Designing a minibinder against Peptidase P60 from Rhizobium

The site on Peptidase P60 from Rhizobium posed a problem of mixed chemistry. Aromatic and aliphatic side chains lay among positive charges, hydroxyls and exposed backbone, so a binder had to cover the greasy patches without stranding the polar groups beside them. All structures and binding outcomes described here were computed, not measured.

The target sequence, possibly a single domain, was: MSAAGERIVAVAETWIGTPYRHQGATRGIGCDCIGLIRGIWRELYGEEPEPVAPYAPDWAERGGEDRLLVAGIRLFGPALGVGQMQPGDLLLFRWRPDTMVKHAGILAGPSHFIHAYEQMAVTRSVLVPSWRRKIAAVHRFPTARDEGQSPASK

The starting minibinder, 82 residues long, was: MSGKEREKRDMLEDMLENFGEEFQVLIKLYLETGQAKELLEQLAKQVKMAIKNVKDKEIKEKLKELYKKNMKKFEKAKKIVN

This is the structural model for those sequences.
């Protein structure tokens, strides 16, 4: 297990119990599935990857564009194969093959992931076959560097 | 039922399936190894929270049935494992 993956999982675990809140991104106060990922990114790199505009609850599924899938590639780079996933990786899910990506979580171990689940909170769930079938993309958090190559220079 | 309402209903049906599979996996693991007791307790709390929050009456009743059925299995498993 990589040290970077261990750190990412450790950060994600500190969010468990955070209530679900649309557009929230604050540990212990409230977050949605994107807000959890934004919060982890902020802790890893010291800033959020990009500004987030207000969005409607059905934002991911209208208009034909797979907004989360595209953002995953933009922010994390090309998707990995599912067979390459390891703890600390971002998992993107779609509910059905013909729908857009609508959910996200962090692989926390070989059979568990951490996610903000709408009817509950940030929680750990077993990556059962029904969840595994819904995986649309796997991404690895980029390596941050302090010397002149940070994602956003100050 | 509108397309938006049908989609929300489908997502809740998926939640039921996911919980059912999680119980199956964890109860089996518990019976076979004695491990996962805390994970089963956590799952039970998650399902209770979902029962509280879900407004769809039919889904809520299915969640209650799922909870009751699997908690009985868990109690029986605890007697076997002990």
């Amino acid at each position: 297990m990589s040290a970077a993956g261990e750190r990412i999982v450790a950060v994600a675990e500190t969010w468990i119990g955070t209530p679900y809140r649309h557009q929230g991104a604050t540990r212990g106060i409230g977050c949605d599935c994107i807000g959890l990922i934004r919060g982890i990114w902020r802790e890893l790199y010291g800033e959020e990857p990009e500004p987030v505009a207000p969005y409607a609850p059905d934002w991911a599924e209208r208009g034909g564009e797979d907004r989360l899938l595209v953002a995953g590639i933009r922010l994390f780079g090309p998707a990995l194969g599912v067979g390459q996933m390891q703890p600390g990786d971002l998992l993107l899910f779609r509910w059905r093959p013909d729908t857009m990506v609508k959910h996200a979580g962090i692989l926390a171990g070989p059979s568990h992931f951490i996610h903000a689940y709408e009817q509950m909170a940030v929680t750990r769930s077993v990556l059962v076959p029904s969840w595994r079938r819904k995986i649309a993309a796997v991404h690895r958090f980029p390596t941050a560097r302090d010397e002149g190559q940070s994602p956003a220079s100050k | 039922m509108s397309g938006k309402e049908r989609e929300k209903r489908d997502m809740l049906e998926d939640m039921l399936e996911n919980f059912g599979e999680e119980f199956q996996v964890l109860i089996k693991l518990y019976l076979e190894t004695g491990q996962a007791k805390e994970l089963l307790e956590q799952l039970a709390k998650q399902v209770k929270m979902a029962i509280k929050n879900v407004k769809d009456k039919e889904i809520k009743e299915k969640l209650k049935e799922l909870y009751k059925k699997n908690m009985k299995k868990f109690e029986k498993a605890k007697k076997i494992v002990n």

The binder's first helix ran past the target's Trp95, Arg96 and Lys102 and on to the stretch from Val126 to Lys134, while its second helix met the target's Gln119 to Arg124. Every swap was made in the binder, and each design was built on and compared with the incumbent, the best design up to that point.

The first design, Glu17His+Glu21Ala, left predicted binding about unchanged. Glu17 had formed a salt bridge with the target's Arg133, and Glu21 had hydrogen-bonded to the side chain and backbone of the target's Ser130. Histidine only brushed Ser130, and alanine kept just a contact with the target's Val128. Those polar links appeared dispensable, but the starting design remained the incumbent.

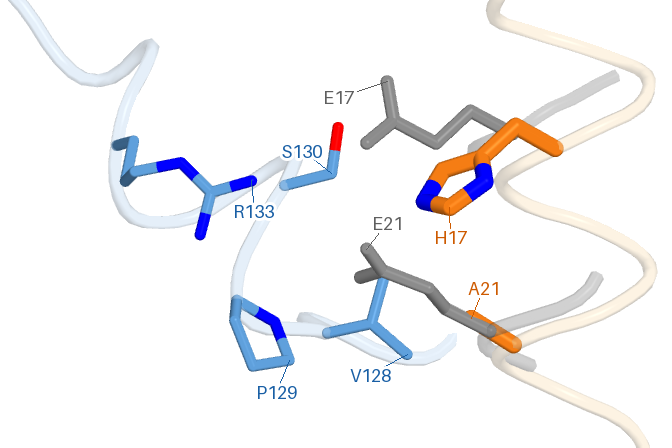
Glu17His+Glu21Ala is shown beside the target's Val128, Ser130 and Arg133, with old side chains gray, new ones orange and target residues blue. Each close-up shows one of several predicted models, with close polar atoms joined by dashes; the text counts only contacts that most of the models share.

Met11Phe+Glu22Asp was a far poorer predicted binder, with no reliable placement on the target. Met11 had rested against the target's Trp95, and Glu22 had lain along the target's Ser125, Val126 and Val128, hydrogen-bonding to the Val126 backbone. A rigid ring might have fitted badly, or aspartate might have fallen short.

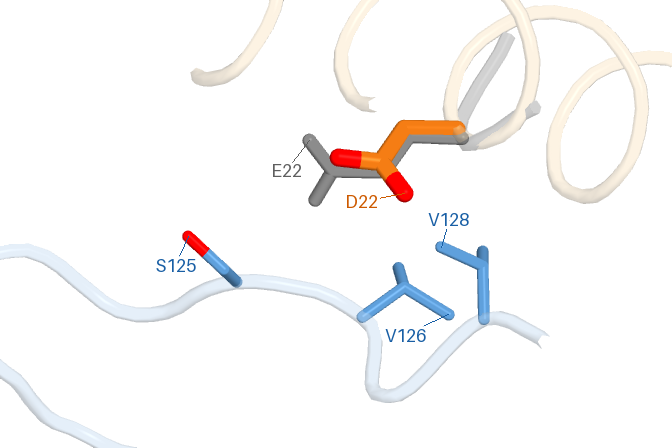
Glu22Asp is overlaid on the earlier design's pose, near the target's Ser125, Val126 and Val128.

Glu21Asn+Gln46Arg was predicted to impair binding severely, and its pose was uncertain. Gln46, on the second helix, had touched the target's Met120 and hydrogen-bonded to the target's Thr123 and the backbone of Arg124. Since position 21 had tolerated alanine, the bulky arginine was the likelier culprit, though it was not tested alone.

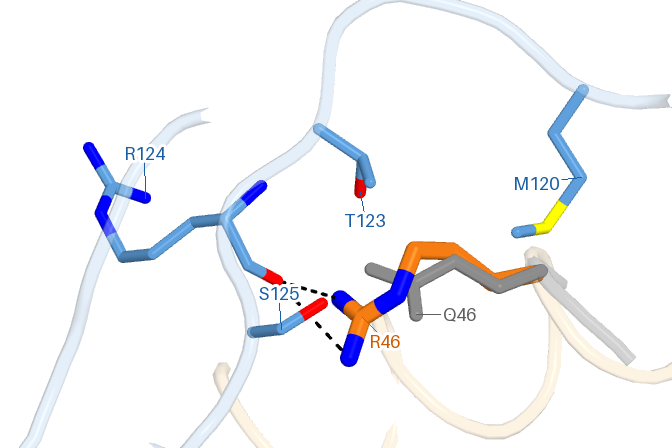
Gln46Arg is shown with the target's Met120, Thr123, Arg124 and Ser125.

Lys8Phe+Asp14Met underperformed in silico. Phe8 gained only a glancing contact with the target's Gln119. Met14 kept the aspartate's contacts with the target's Trp95 and Lys134 and added Trp131, but the binder's Met15 and Val54 both let go of Gln119. The extra nonpolar contact may not have repaid the removal of a negative charge beside a lysine.

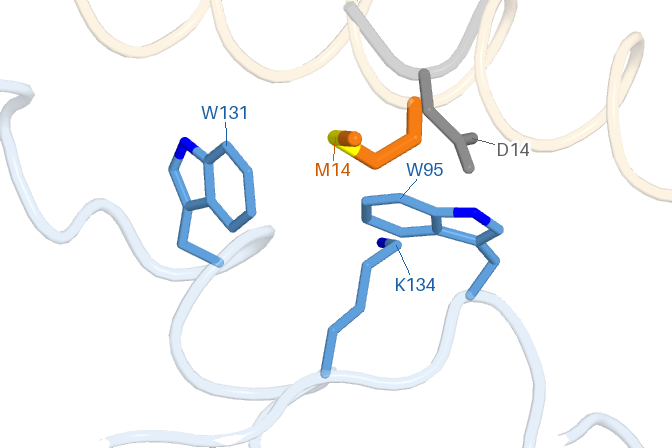
Asp14Met is shown among the target's Trp95, Trp131 and Lys134.

Glu22Gln+Gln42Ile was a poorer predicted binder. Gln22 preserved the hydrogen bond to the target's Val126 backbone but lost contact with Ser125, while Ile42 gave up the glutamine's faint contacts with the target's Thr123 and Arg124. If position 22 was responsible, glutamate's length was insufficient without its carboxylate.

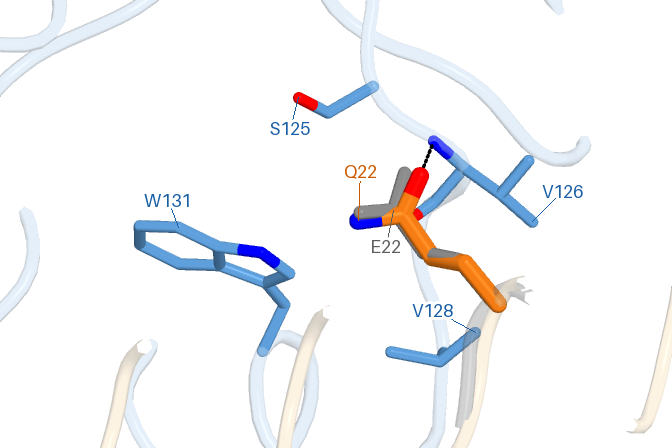
Glu22Gln is shown beside the target's Ser125, Val126 and Val128.

Met11Gly+Glu21Asp was predicted to impair binding. Glycine left the target's Trp95 almost untouched where methionine had covered it. Asp21 still hydrogen-bonded to the target's Ser130, although no longer to its backbone. Alanine had lost more there without penalty, so suspicion fell on glycine, which both removes a side chain and tends to loosen helices.

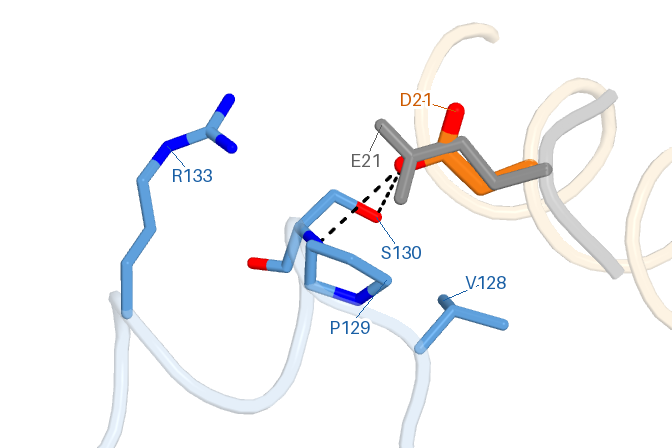
Glu21Asp is shown near the target's Val128 and Ser130.

With Glu22Pro+Leu39Met, the binder underperformed badly in silico and found no dependable pose. Leu39 had only grazed the target's His112. Proline, however, could not replace the side-chain hydrogen bond from Glu22 to the target's Val126 backbone, and it probably distorted the first helix as well.

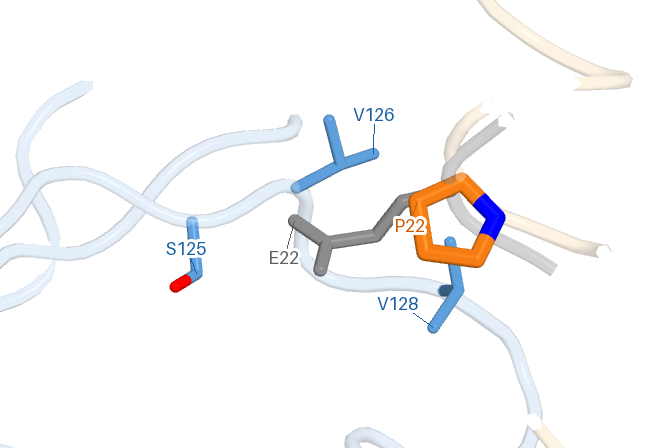
Glu22Pro is overlaid on the earlier design's pose, beside the target's Ser125, Val126 and Val128.

Gly3Ala+Gln46Lys outperformed the starting design in silico and became the incumbent. Lys46 retained the contacts with the target's Met120 and Thr123 and the hydrogen bond to the Arg124 backbone. Later models also showed it bonding to Thr123 and Ser125, as suits a flexible chain tipped with a hydrogen-bond donor. Ala3 made no lasting target contact but may have steadied its helix, so the credit could not be assigned.

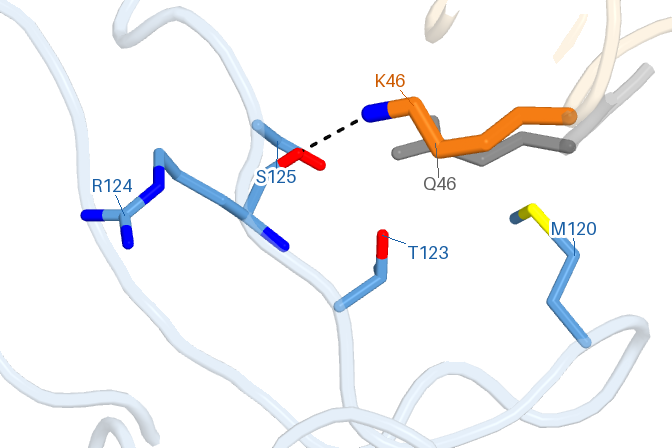
Gln46Lys is shown against the target's Met120, Thr123, Arg124 and Ser125.

Glu21Leu+Leu26His was a much poorer predicted binder and could not be placed with confidence. Leucine had no means of hydrogen-bonding to the target's Ser130, but neither had the tolerated alanine. Its greater bulk was one possible cause. Another was the polar histidine, which replaced a leucine that had made nonpolar contact with the target's Val126.

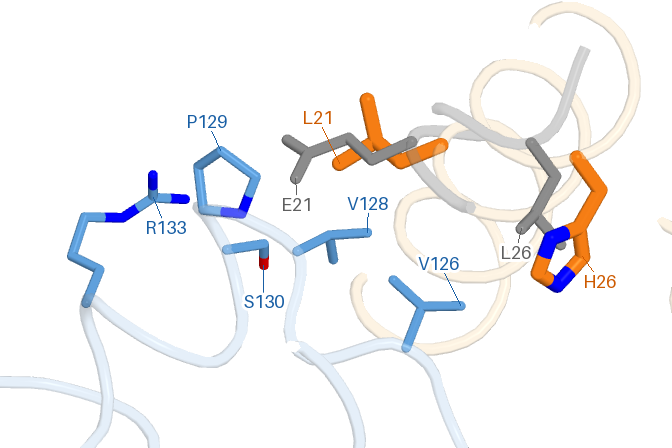
Glu21Leu+Leu26His is shown with the target's Val126, Val128 and Ser130.

Lys8Met+Asp10Tyr+Ile27Leu+Asn70Glu was predicted to improve binding, and all four swaps passed into the new incumbent. Asp10 had formed a salt bridge with the target's Arg96, whereas Tyr10 spread across Trp95, Arg96 and Thr99, and the binder's Glu13 took up the charge pairing. The binder's Met11 also reached the target's Glu118. Met8 lightly touched Glu118 and Gln119, while Leu27 and Glu70 stayed off the interface. The broad aromatic contact was a plausible, though not isolated, source of the gain.

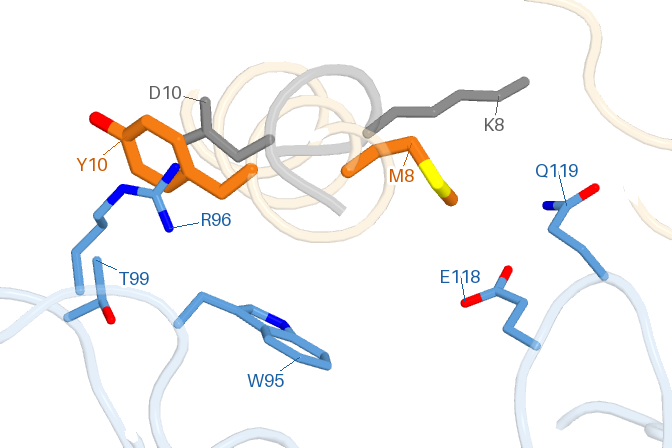
Lys8Met+Asp10Tyr is shown with the target's Trp95, Arg96, Thr99, Glu118 and Gln119.

Glu17Asp+Met49Phe underperformed the incumbent by a wide margin in silico. Asp17 lost the target's Ser130 and Arg133, though histidine had largely done so without harm. Phe49 still met the target's Met120, but the binder's Met15 and Asn53 lost packing against Gln119, and its Asn18 lost a hydrogen bond to the target's Tyr117. The stiff ring may have pushed this region apart.

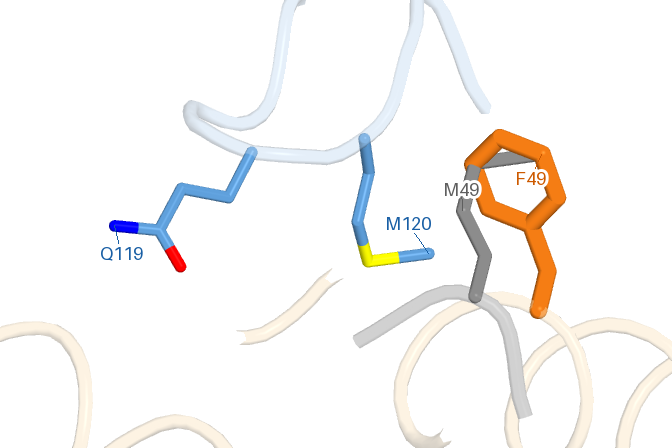
Met49Phe is shown beside the target's Gln119 and Met120.

Tyr10Phe+Glu22Ser was predicted to impair binding greatly. Without the hydroxyl, Phe10 held the target's Trp95 and Arg96 but not Thr99, and the binder's Glu13 and Asp14 lost the salt bridges to Arg96 that both made in the incumbent. Ser22 touched the target's Val126 without bonding to its backbone. Both ends of the helix's contact surface had suffered, so either swap could have been responsible.

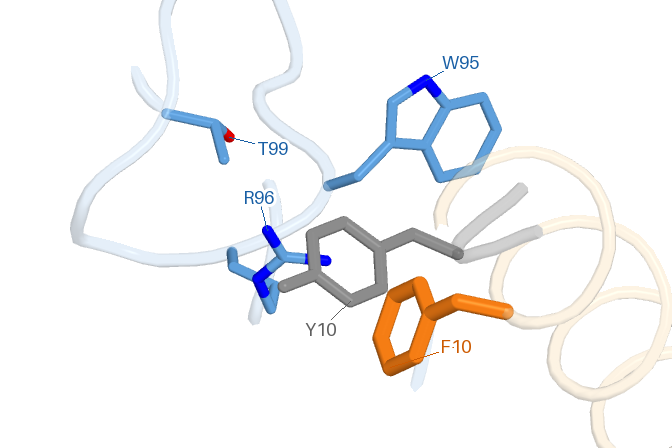
Tyr10Phe is shown against the target's Trp95, Arg96 and Thr99.

Met8Gln+Met15Leu performed about as well as the incumbent in silico and was not kept. Gln8 skimmed the target's Glu118 and Gln119 just as methionine had. Leu15 maintained contact with the target's Tyr117 and Gln119 while losing Met120, suggesting that another medium-sized nonpolar residue could serve there.

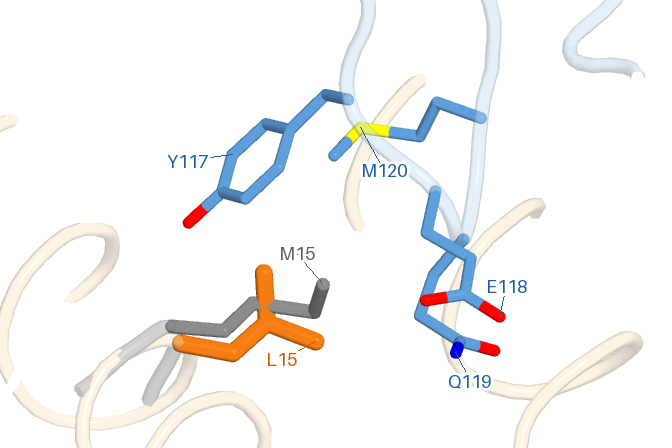
Met15Leu is shown near the target's Tyr117, Gln119 and Met120.

Glu7Phe+Met49Trp was a far poorer predicted binder. Phe7 gained contact with the target's Trp95 but surrendered the salt bridge to Lys102. Trp49 touched the target's Gln119 as well as Met120, yet the binder's Met15 again lost Gln119, as it had with Phe49. Both salt bridges to the target's Arg96 also disappeared. The added rings seemed to displace useful interactions.

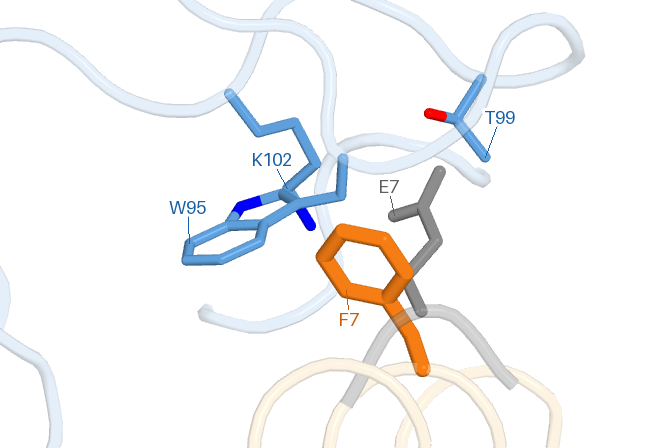
Glu7Phe is shown with the target's Trp95, Thr99 and Lys102.

Met8Glu+Tyr10Glu likewise underperformed heavily in silico. Glu8 lost its light touch on the target's Glu118 and Gln119, perhaps repelled by the former. Glu10 formed a salt bridge with the target's Arg96, but the ring's packing was gone, as were the bridges from the binder's Glu13 and Asp14. Arg96 appeared better served by a ring at position 10 with acids nearby.

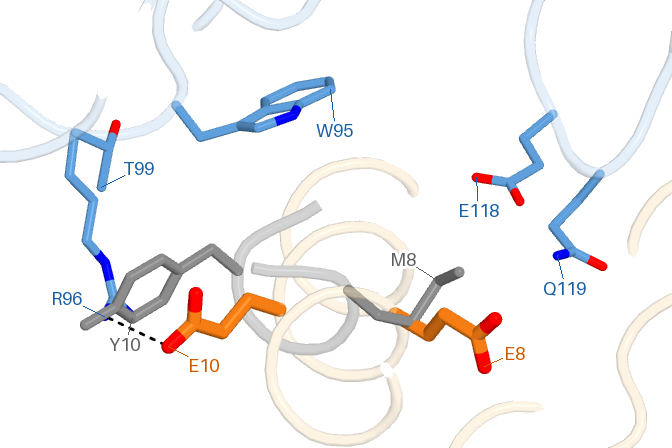
Met8Glu+Tyr10Glu is shown with the target's Trp95, Arg96, Thr99, Glu118 and Gln119.

Glu7Asp+Leu39Glu was a better predicted binder and became the incumbent. The shorter Asp7 kept both the packing and the salt bridge with the target's Lys102, and position 39 had no persistent target contact before or after. The contacts did not explain the gain.

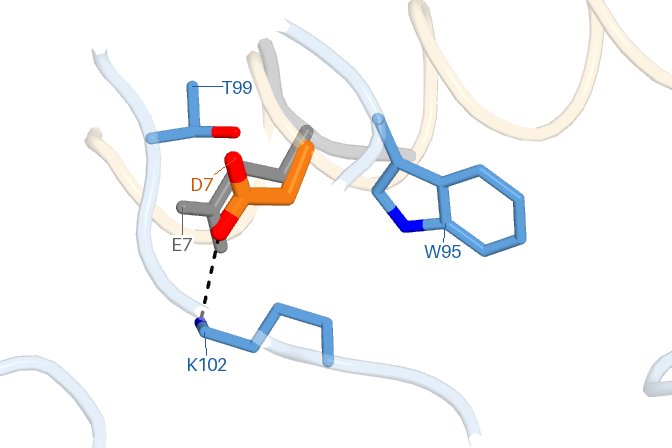
Glu7Asp is shown near the target's Trp95, Thr99 and Lys102.

Lys4Arg+Asp14Ile was predicted to impair binding sharply. Arg4 made new contacts with the target's His22 and Glu118, the latter a salt bridge, and Ile14 lay against the target's Trp95, Trp131 and Lys134. However, the aspartate's bridges to Arg96 and Lys134 vanished, along with that of the binder's Glu13. As with Met14, nonpolar contact seemed a poor exchange for the charge.

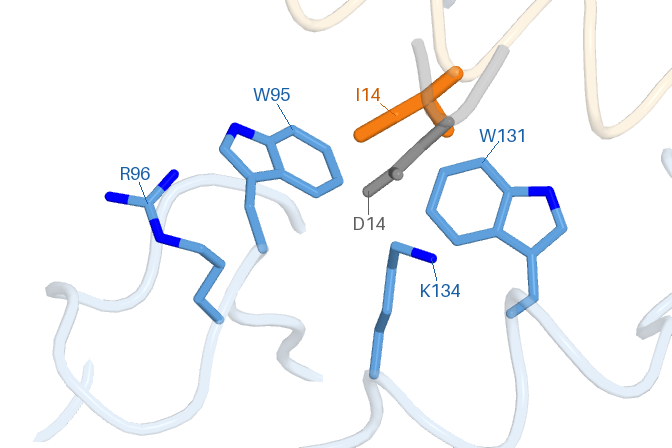
Asp14Ile is shown among the target's Trp95, Arg96, Trp131 and Lys134.

Glu22Ala+Val25Leu+Lys46Arg+Val54Ala was a much poorer predicted binder. Ala22 lost the hydrogen bond to the target's Val126 backbone. Arg46 still touched the target's Met120 but made none of lysine's bonds to Thr123, Arg124 and Ser125. Ala54 fell out of reach of the target's Gln119, and Leu25's firmer contact with the target's Val128 evidently did not compensate. No single loss could be blamed.

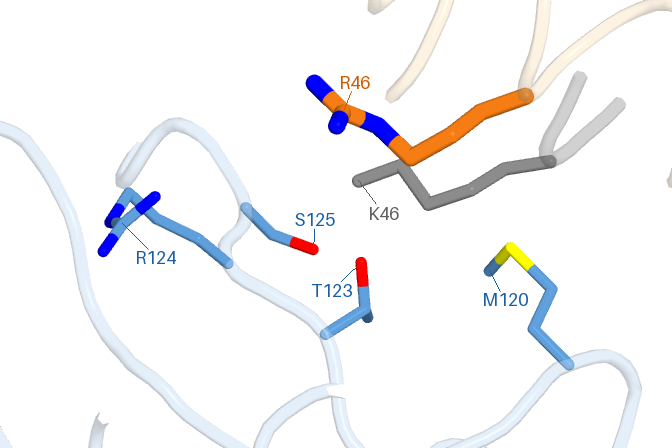
Lys46Arg is shown beside the target's Met120, Thr123, Arg124 and Ser125.

The best design overall therefore carried Gly3Ala+Glu7Asp+Lys8Met+Asp10Tyr+Ile27Leu+Leu39Glu+Gln46Lys+Asn70Glu. It was a far better predicted binder than the starting design, and its interface was modelled with confidence.

Its sequence was: MSAKERDMRYMLEDMLENFGEEFQVLLKLYLETGQAKEELEQLAKKVKMAIKNVKDKEIKEKLKELYKKEMKKFEKAKKIVN

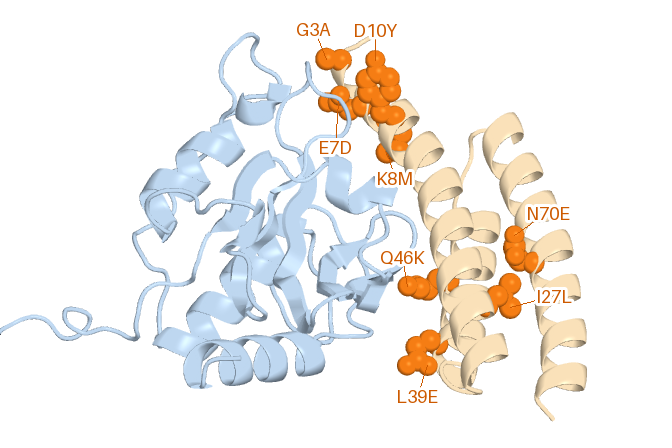
The final complex is shown with the target pale blue, the binder pale orange and the side chains that differ from the start as orange spheres.

Because swaps always came in groups, the lessons for individual positions were inferences. Along the first helix, the predictions favored acids facing the target's positive charges: Asp7 at Lys102, Glu13 at Arg96, and Asp14 between Arg96 and Lys134. Among these acids they favored Tyr10 across the target's Trp95, Arg96 and Thr99, with Met11 also against Trp95. Methionine or leucine suited position 15, beside the target's Tyr117 and Gln119. Farther along, they favored Glu22 at the backbone of the target's Val126, with nonpolar Leu26 alongside. Every design that replaced Glu22 fared worse, whereas positions 17 and 21 tolerated histidine and alanine.

On the second helix, the predictions favored Lys46 donating hydrogen bonds to the target's Thr123, Arg124 backbone and Ser125, and flexible Met49 against the target's Met120. They disfavored designs with arginine at 46, aromatic rings at 7, 11 or 49, nonpolar residues at 14, or glycine or proline within the contacting part of the first helix. Overall, they favored nonpolar contact that left the surrounding salt bridges and backbone hydrogen bonds intact.